# Nanobody substitutions against a DUF5329 domain-containing protein

The target is a DUF5329 domain-containing protein from Gammaproteobacteria.

Target sequence: MSRPARVIAILAALLAGTAYAVNDHAEIQHLLSTIGSSGCTFIRNGQDHPAEEAEDHLRMKYRRAGTRITTAEAFIERLASKSSWTGRPYLIRCGADAAVPSANWLTNRLDQFRTARSGT

Starting nanobody, numbered sequentially rather than by an antibody scheme: QVQLQESGGGLVQAGGSLRLSCKASGIILSRYEVTWYRQAPGKERELVALIFTGGYSVTVDSVKGRFTISRDNVQNTVYLEMNNLKPEDTAVYYCNALRFSRGLDYWGQGTQVTVSS

Predicted complex (target, then binder):
């Protein structure tokens, strides 16, 4: 297991992202809505799920997390990236394209929503 | 060569309507997610609406109920129908076509929308 790279990446992301966490709820709601509206197949532990079911699942996890999840980055990393049970990455497959890690897909959605802040 | 061409902008009075078009050449647009962004002078570019390959769409709260994004796969075109336009909707509108798993990301040159009071 490669822990040092993840720790460094998390610290770097926190430092790079310390400027503003404004509208954190709005960002997380956008990610959840985008998941449910995507029409993509969400893959957890080798099981295919429709987009609407994936949204419901992640809303439940978000609700249960309460105040422990306050940023969109934390939502992606801690709730939407991999199974806490198996450690397997969550994947997303859209149309005929190859499956990709959900973390990468969601990070792109967040960047898309934040377009005004991508110039740093 | 891939090109996205926006059209349908112009000058309109408040309360009016416009339909923007984003017509693609060199790609099959139905395989892409398409997003409308806008940028007013002196302001940051912002997301307005997006449509997925399956036809589902998302709009931001500030335009919800007034703007509708749609696609016509036969015409290789995505539309933004803008109703009940307000002066704050004045901006250059850009379309973007994204195929994330392939790393493909194309932009149009923009079309001006001006809403007079």
């Amino acid at each position: 297991m490669s822990r040092p790279a993840r720790v460094i990446a998390i610290l770097a992301a926190l430092l790079a992202g310390t400027a503003y966490a404004v509208n954190d709820h709005a960002e997380i709601q956008h990610l959840l809505s985008t998941i449910g509206s995507s029409g993509c197949t969400f893959i957890r532990n080798g099981q295919d799920h429709p987009a609407e079911e994936a949204e419901d699942h992640l809303r439940m996890k978000y609700r249960r997390a309460g105040t422990r999840i306050t940023t969109a980055e934390a939502f992606i990393e801690r709730l939407a990236s991999k199974s806490s049970w198996t450690g397997r990455p969550y994947l997303i497959r859209c149309g005929a394209d190859a499956a990709v890690p959900s973390a990468n897909w969601l990070t792109n959605r967040l960047d898309q929503f934040r377009t005004a802040r991508s110039g740093t | 060569q891939v090109q996205l061409q926006e059209s349908g902008g112009g000058l309109v009075q408040a309360g009016g309507s416009l339909r923007l078009s984003c017509k693609a050449s060199g790609i099959i647009l139905s395989r892409y997610e398409v997003t409308w962004y806008r940028q007013a002078p002196g302001k940051e570019r912002e997301l307005v609406a997006l449509i997925f390959t399956g036809g589902y769409s998302v709009t931001v709260d500030s335009v919800k109920g007034r703007f509708t994004i749609s696609r016509d796969n036969v015409q290789n075109t995505v539309y933004l129908e803008m109703n009940n336009l307000k002066p704050e909707d004045t901006a250059v509108y850009y379309c973007n076509a994204l195929r994330f798993s392939r790393g493909l990301d194309y932009w149009g040159q923009g079309t001006q929308v001006t809403v007079s009071s």

All structures and outcomes here come from computation, and none has been measured.

1. The R99->F variant of the binder is predicted to lose affinity relative to the starting design, the initial template. R99, in CDR3, lies against target loop residue D97 and forms a salt bridge with it. Phenylalanine has no charge to offer that carboxylate, which probably explains the loss, although the variant cannot be placed reliably on the target. R99 stays.

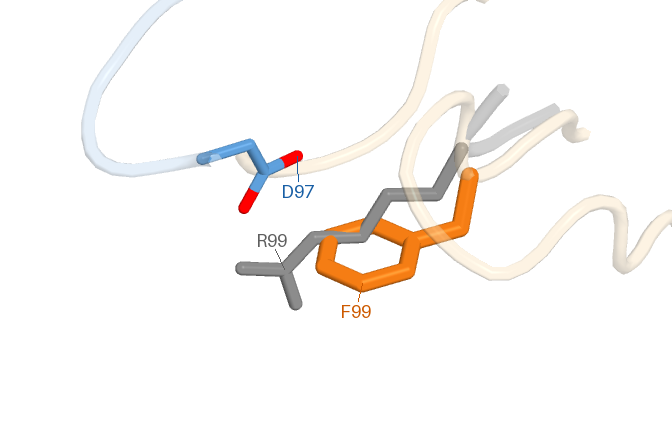
R99->F overlaid on the template's pose near target D97, with the old side chain gray, the new one orange and target residues blue. Throughout, dashed lines are the polar contacts of just the one model drawn; some don't hold up in repeat predictions, and the text doesn't count them.

2. The model suggests that R99->P leaves affinity for the target lower than before. Proline also gives up the salt bridge to target D97, and its ring may restrict the CDR3 backbone. No dependable binding mode emerges. That such different replacements both fall short points to a role for the arginine's charge, and the template keeps it.

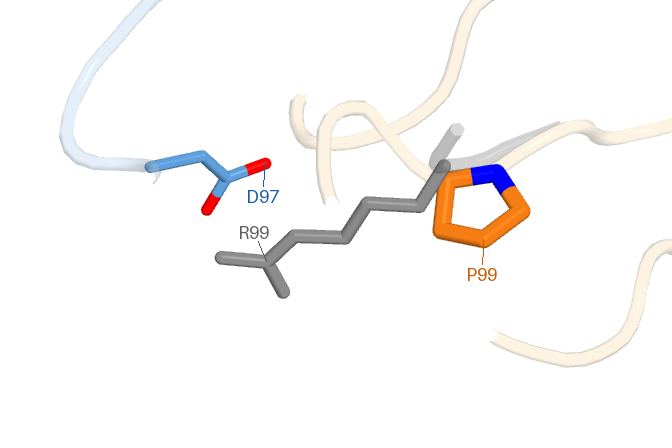
R99->P overlaid on the template's pose beside target D97.

3. The predicted grip of the F52->R variant on the target loosens. In CDR2, F52 rests against target helix residues T34, S37, S38 and W105. Arginine would put a flexible, charged group where a nonpolar ring sits, and shielding that charge from water is likely to be costly. The variant's own contacts are uncertain, and F52 is retained.

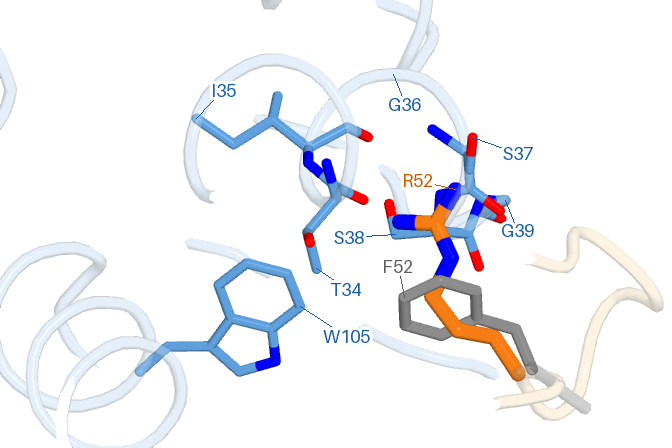
F52->R on the template's pose, with target T34 through G39 and W105.

4. In silico, F52->Y should lower affinity for the target. Tyrosine preserves the ring that meets target T34, S37, S38 and W105 and adds only a hydroxyl, yet the model finds no convincing placement for the variant. The site may have little tolerance for extra size or polarity at the ring's tip. The template is unchanged.

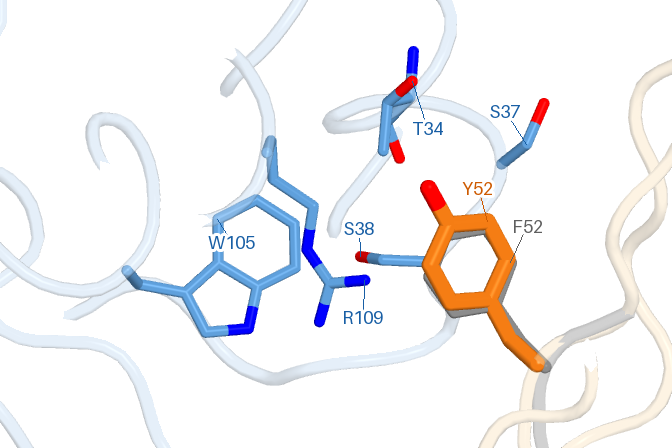
F52->Y on the template's pose among target T34, S37, S38, W105 and R109.

5. Consider L98->Y, which tends to worsen predicted binding. L98, in CDR3, only grazes target N108 and R109, so there is little direct contact to lose. The larger ring might crowd the interface or shift the loop, but with no trustworthy structure for the variant, the contacts do not settle the cause. L98 stays.

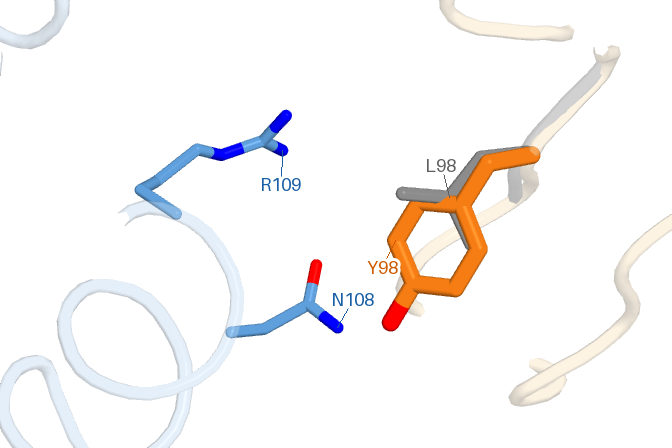
L98->Y on the template's pose near target N108 and R109.

6. The variant combining L98->H and S101->N has been compared with the template, and its predicted binding is judged worse. In the template's CDR3, L98 brushes target N108 and R109, while S101 sits against target D97 and hydrogen bonds to it. The longer asparagine may disturb that arrangement, but the new geometry is unresolved and neither substitution can be blamed alone. Both are dropped.

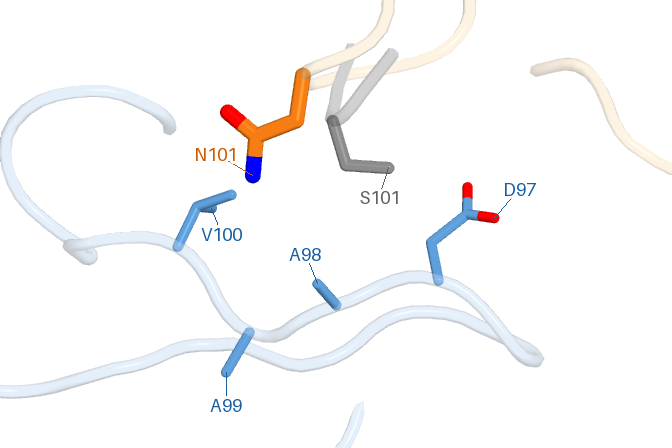
S101->N on the template's pose beside target D97 through V100.

7. The variant with Y56->G and V58->I, both in CDR2, is predicted to gain a great deal of affinity. Binder Y56 lies against target S37 and G39, whereas G56 forms a main-chain hydrogen bond with the backbone of target S38. Binder V58 only skims target H30, S33, T34 and S37, whereas the larger I58 settles against T34. Elsewhere, binder E44 gains a salt bridge with target R117. Removing the ring plausibly lets the backbone approach while isoleucine fills a gap, though their contributions cannot be separated. This variant becomes the template.

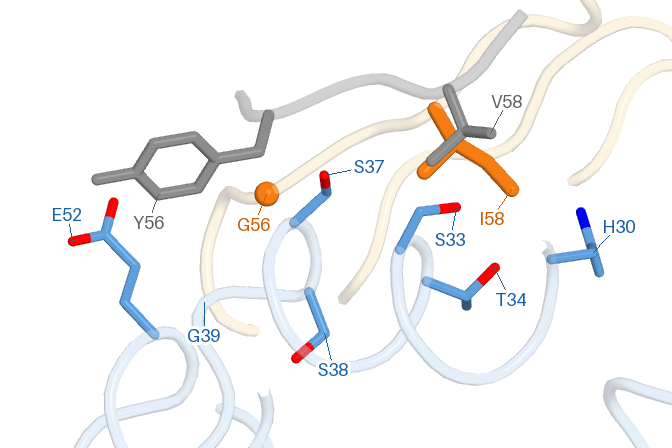
Y56->G and V58->I with target residues including H30, S33, T34, S37, S38 and G39.

8. The model suggests that F52->G together with G54->R leaves affinity far lower than before. In this template, F52 contacts target T34, S38, W105 and R109, and its CDR2 neighbor G54 is only marginally in touch with target G39 and G95. Deleting the ring probably leaves a cavity, and arginine may not fit at position 54. No reliable complex is obtained, and either substitution could be responsible. Neither is kept.

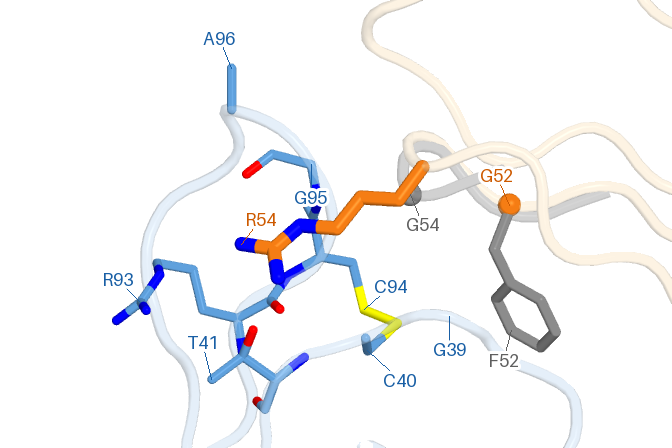
The F52->G and G54->R variant on the template's pose, with target G39 through T41 and R93 through A96.

9. With F52->Y made on the current template, the modelled grip on the target loosens sharply. This time the tyrosine can be placed: it hydrogen bonds to target T34 and lies against T34, S37 and S38, but lacks phenylalanine's contacts with target W105 and R109. Binder I58 picks up target H30, while binder E44 loses its salt bridge with target R117. The new hydrogen bond appears to be poor compensation for the packing around W105. F52 stays.

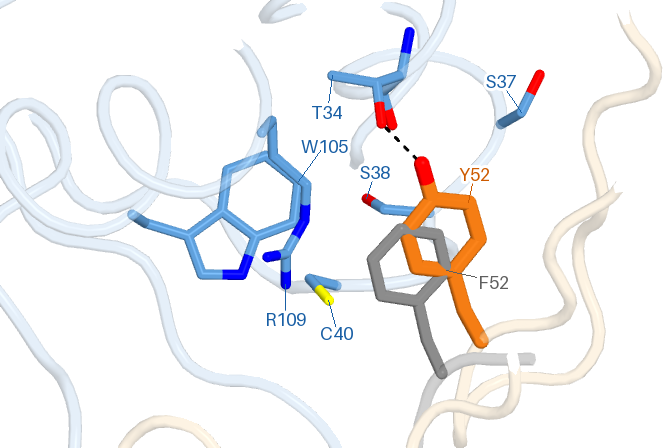
F52->Y with target T34, S37, S38, C40, W105 and R109.

10. In silico, S57->L should not appreciably alter affinity for the target. S57, in CDR2, shares a backbone hydrogen bond with target S37, whereas leucine makes only glancing contact there. The salt bridge from binder E44 to target R117 also disappears. Since the outcome hardly moves, neither interaction seems essential. The template keeps S57.

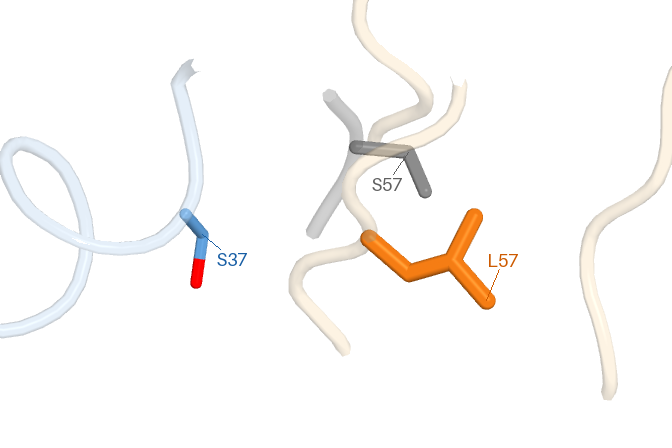
S57->L beside target S37.

11. Consider G56->S with I58->D, a pairing that is expected to worsen binding greatly. The template's G56 bonds to the backbone of target S38, and its I58 rests on target T34. Serine may hinder the close approach that glycine allows, and aspartate replaces a hydrophobic contact with a charge. The variant has no well-defined placement, so the damage cannot be apportioned. Both substitutions are discarded.

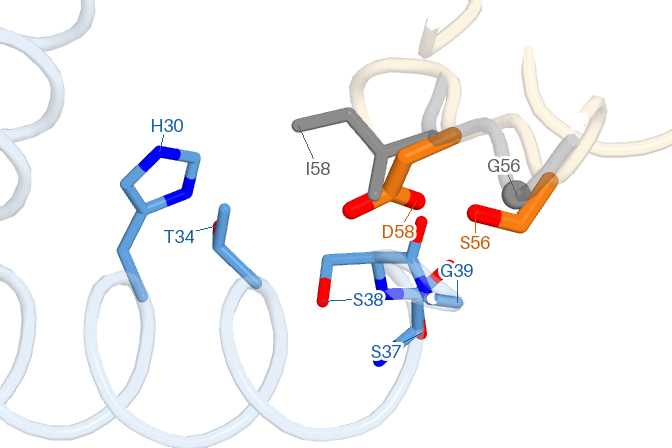
G56->S and I58->D on the template's pose, with target H30, T34, S37, S38 and G39.

12. The T53->I variant has been set against the template, and its computed binding is judged better. T53, in CDR2, hydrogen bonds to the backbone of target C94. Isoleucine gives up that bond and only lightly meets target C94 and G95, and the salt bridge from binder E44 to target R117 is lost too. These contacts do not explain the improvement. I53 is carried forward in the new template.

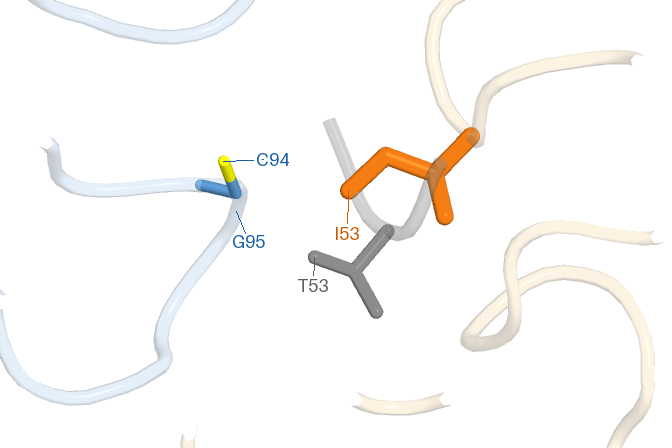
T53->I beside target C94 and G95.

13. The S101->D variant of the binder is predicted to lose much of its affinity. S101 hydrogen bonds to target D97, and aspartate would bring a negative charge up to that carboxylate. Repulsion is a likely cause, though the model does not settle on a bound arrangement. The substitution is not kept.

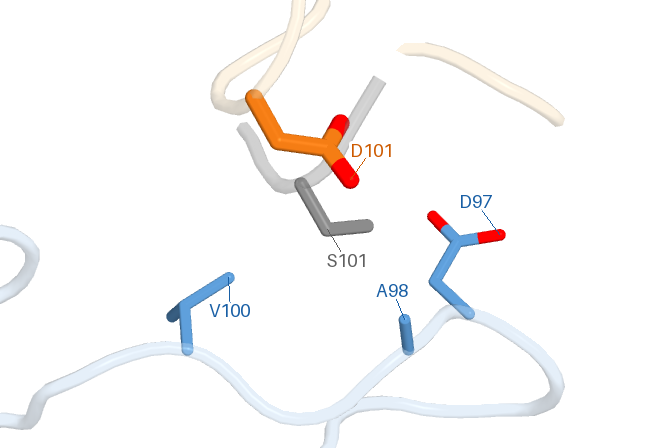
S101->D with target D97, A98 and V100.

14. The model suggests that S101->Y leaves affinity for the target much lower than before. Tyrosine lies against target D97 and A98 but does not reproduce serine's hydrogen bond to D97. Its bulk may be hard to accommodate between CDR3 and this target loop, so that added contact does not mean a better fit. The template is unchanged.

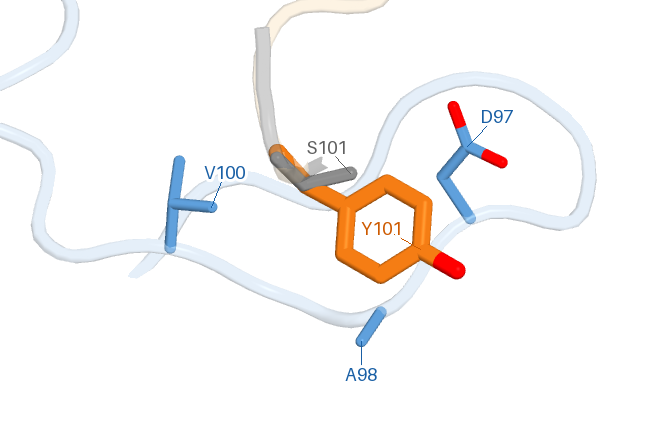
S101->Y near target D97, A98 and V100, with the template binder overlaid on the variant's pose.

15. The computed grip of the variant carrying E33->D and S57->P loosens greatly. E33, in CDR1, forms a salt bridge with target R109, while binder S57 now has only faint contact with target S37. Aspartate keeps the charge but may be too short to reach, and proline may distort CDR2. The variant's contacts cannot be established, and neither substitution is tested alone. Both are dropped.

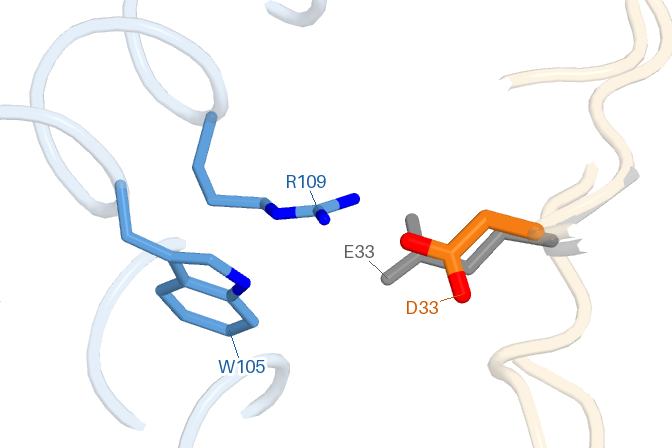
E33->D on the template's pose near target W105 and R109.

16. In silico, S101->A should raise affinity for the target. Alanine gives up serine's hydrogen bond to target D97 and simply nestles against that residue. The bond therefore looks dispensable, which suggests that aspartate and tyrosine fare badly here because of charge and bulk. A101 joins the template.

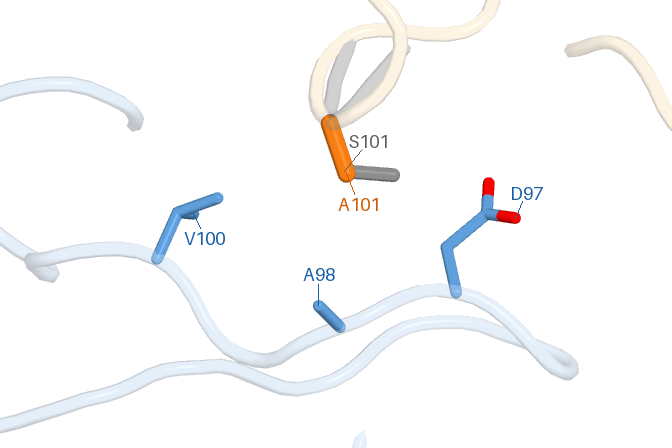
S101->A with target D97, A98 and V100.

The best design overall carries T53->I, Y56->G, V58->I and S101->A. It is predicted to bind far better than the starting nanobody, and its interface is modelled with confidence.

Final sequence: QVQLQESGGGLVQAGGSLRLSCKASGIILSRYEVTWYRQAPGKERELVALIFIGGGSITVDSVKGRFTISRDNVQNTVYLEMNNLKPEDTAVYYCNALRFARGLDYWGQGTQVTVSS

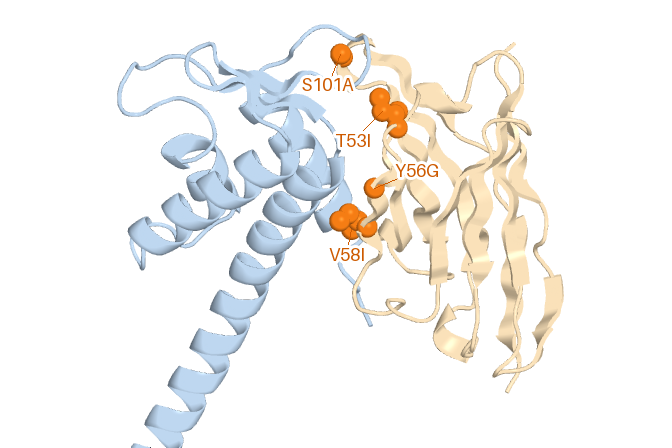
The final complex, with the target pale blue, the binder pale orange and side chains that differ from the start as orange spheres.

Against the target's helices, the predictions favor nonpolar packing. Binder F52 covers target T34, S37, S38 and W105, and phenylalanine is preferred there even over tyrosine. Binder I58 lies on target S33, T34 and S37 and is favored together with glycine at 56. Isoleucine is preferred to threonine at 53, for no evident structural reason. Binder F100 meets target V100, N104, W105 and N108, and framework L47 meets target F113, although neither position is varied.

At the target's charged residues, the predictions favor long side chains of opposite charge. Binder R99 and R102 both form salt bridges with target D97 in the final design, with a small, neutral alanine at 101 between them, and binder E33 pairs with target R109.

The predictions argue against replacing binder R99 with uncharged residues, putting polar or charged groups at 52, tyrosine at 98, and acidic or bulky residues at 101. Glycine at 52, arginine at 54, serine at 56, proline at 57, histidine at 98, asparagine at 101 and aspartate at 33 or 58 are also suspect, but only on the evidence of paired substitutions.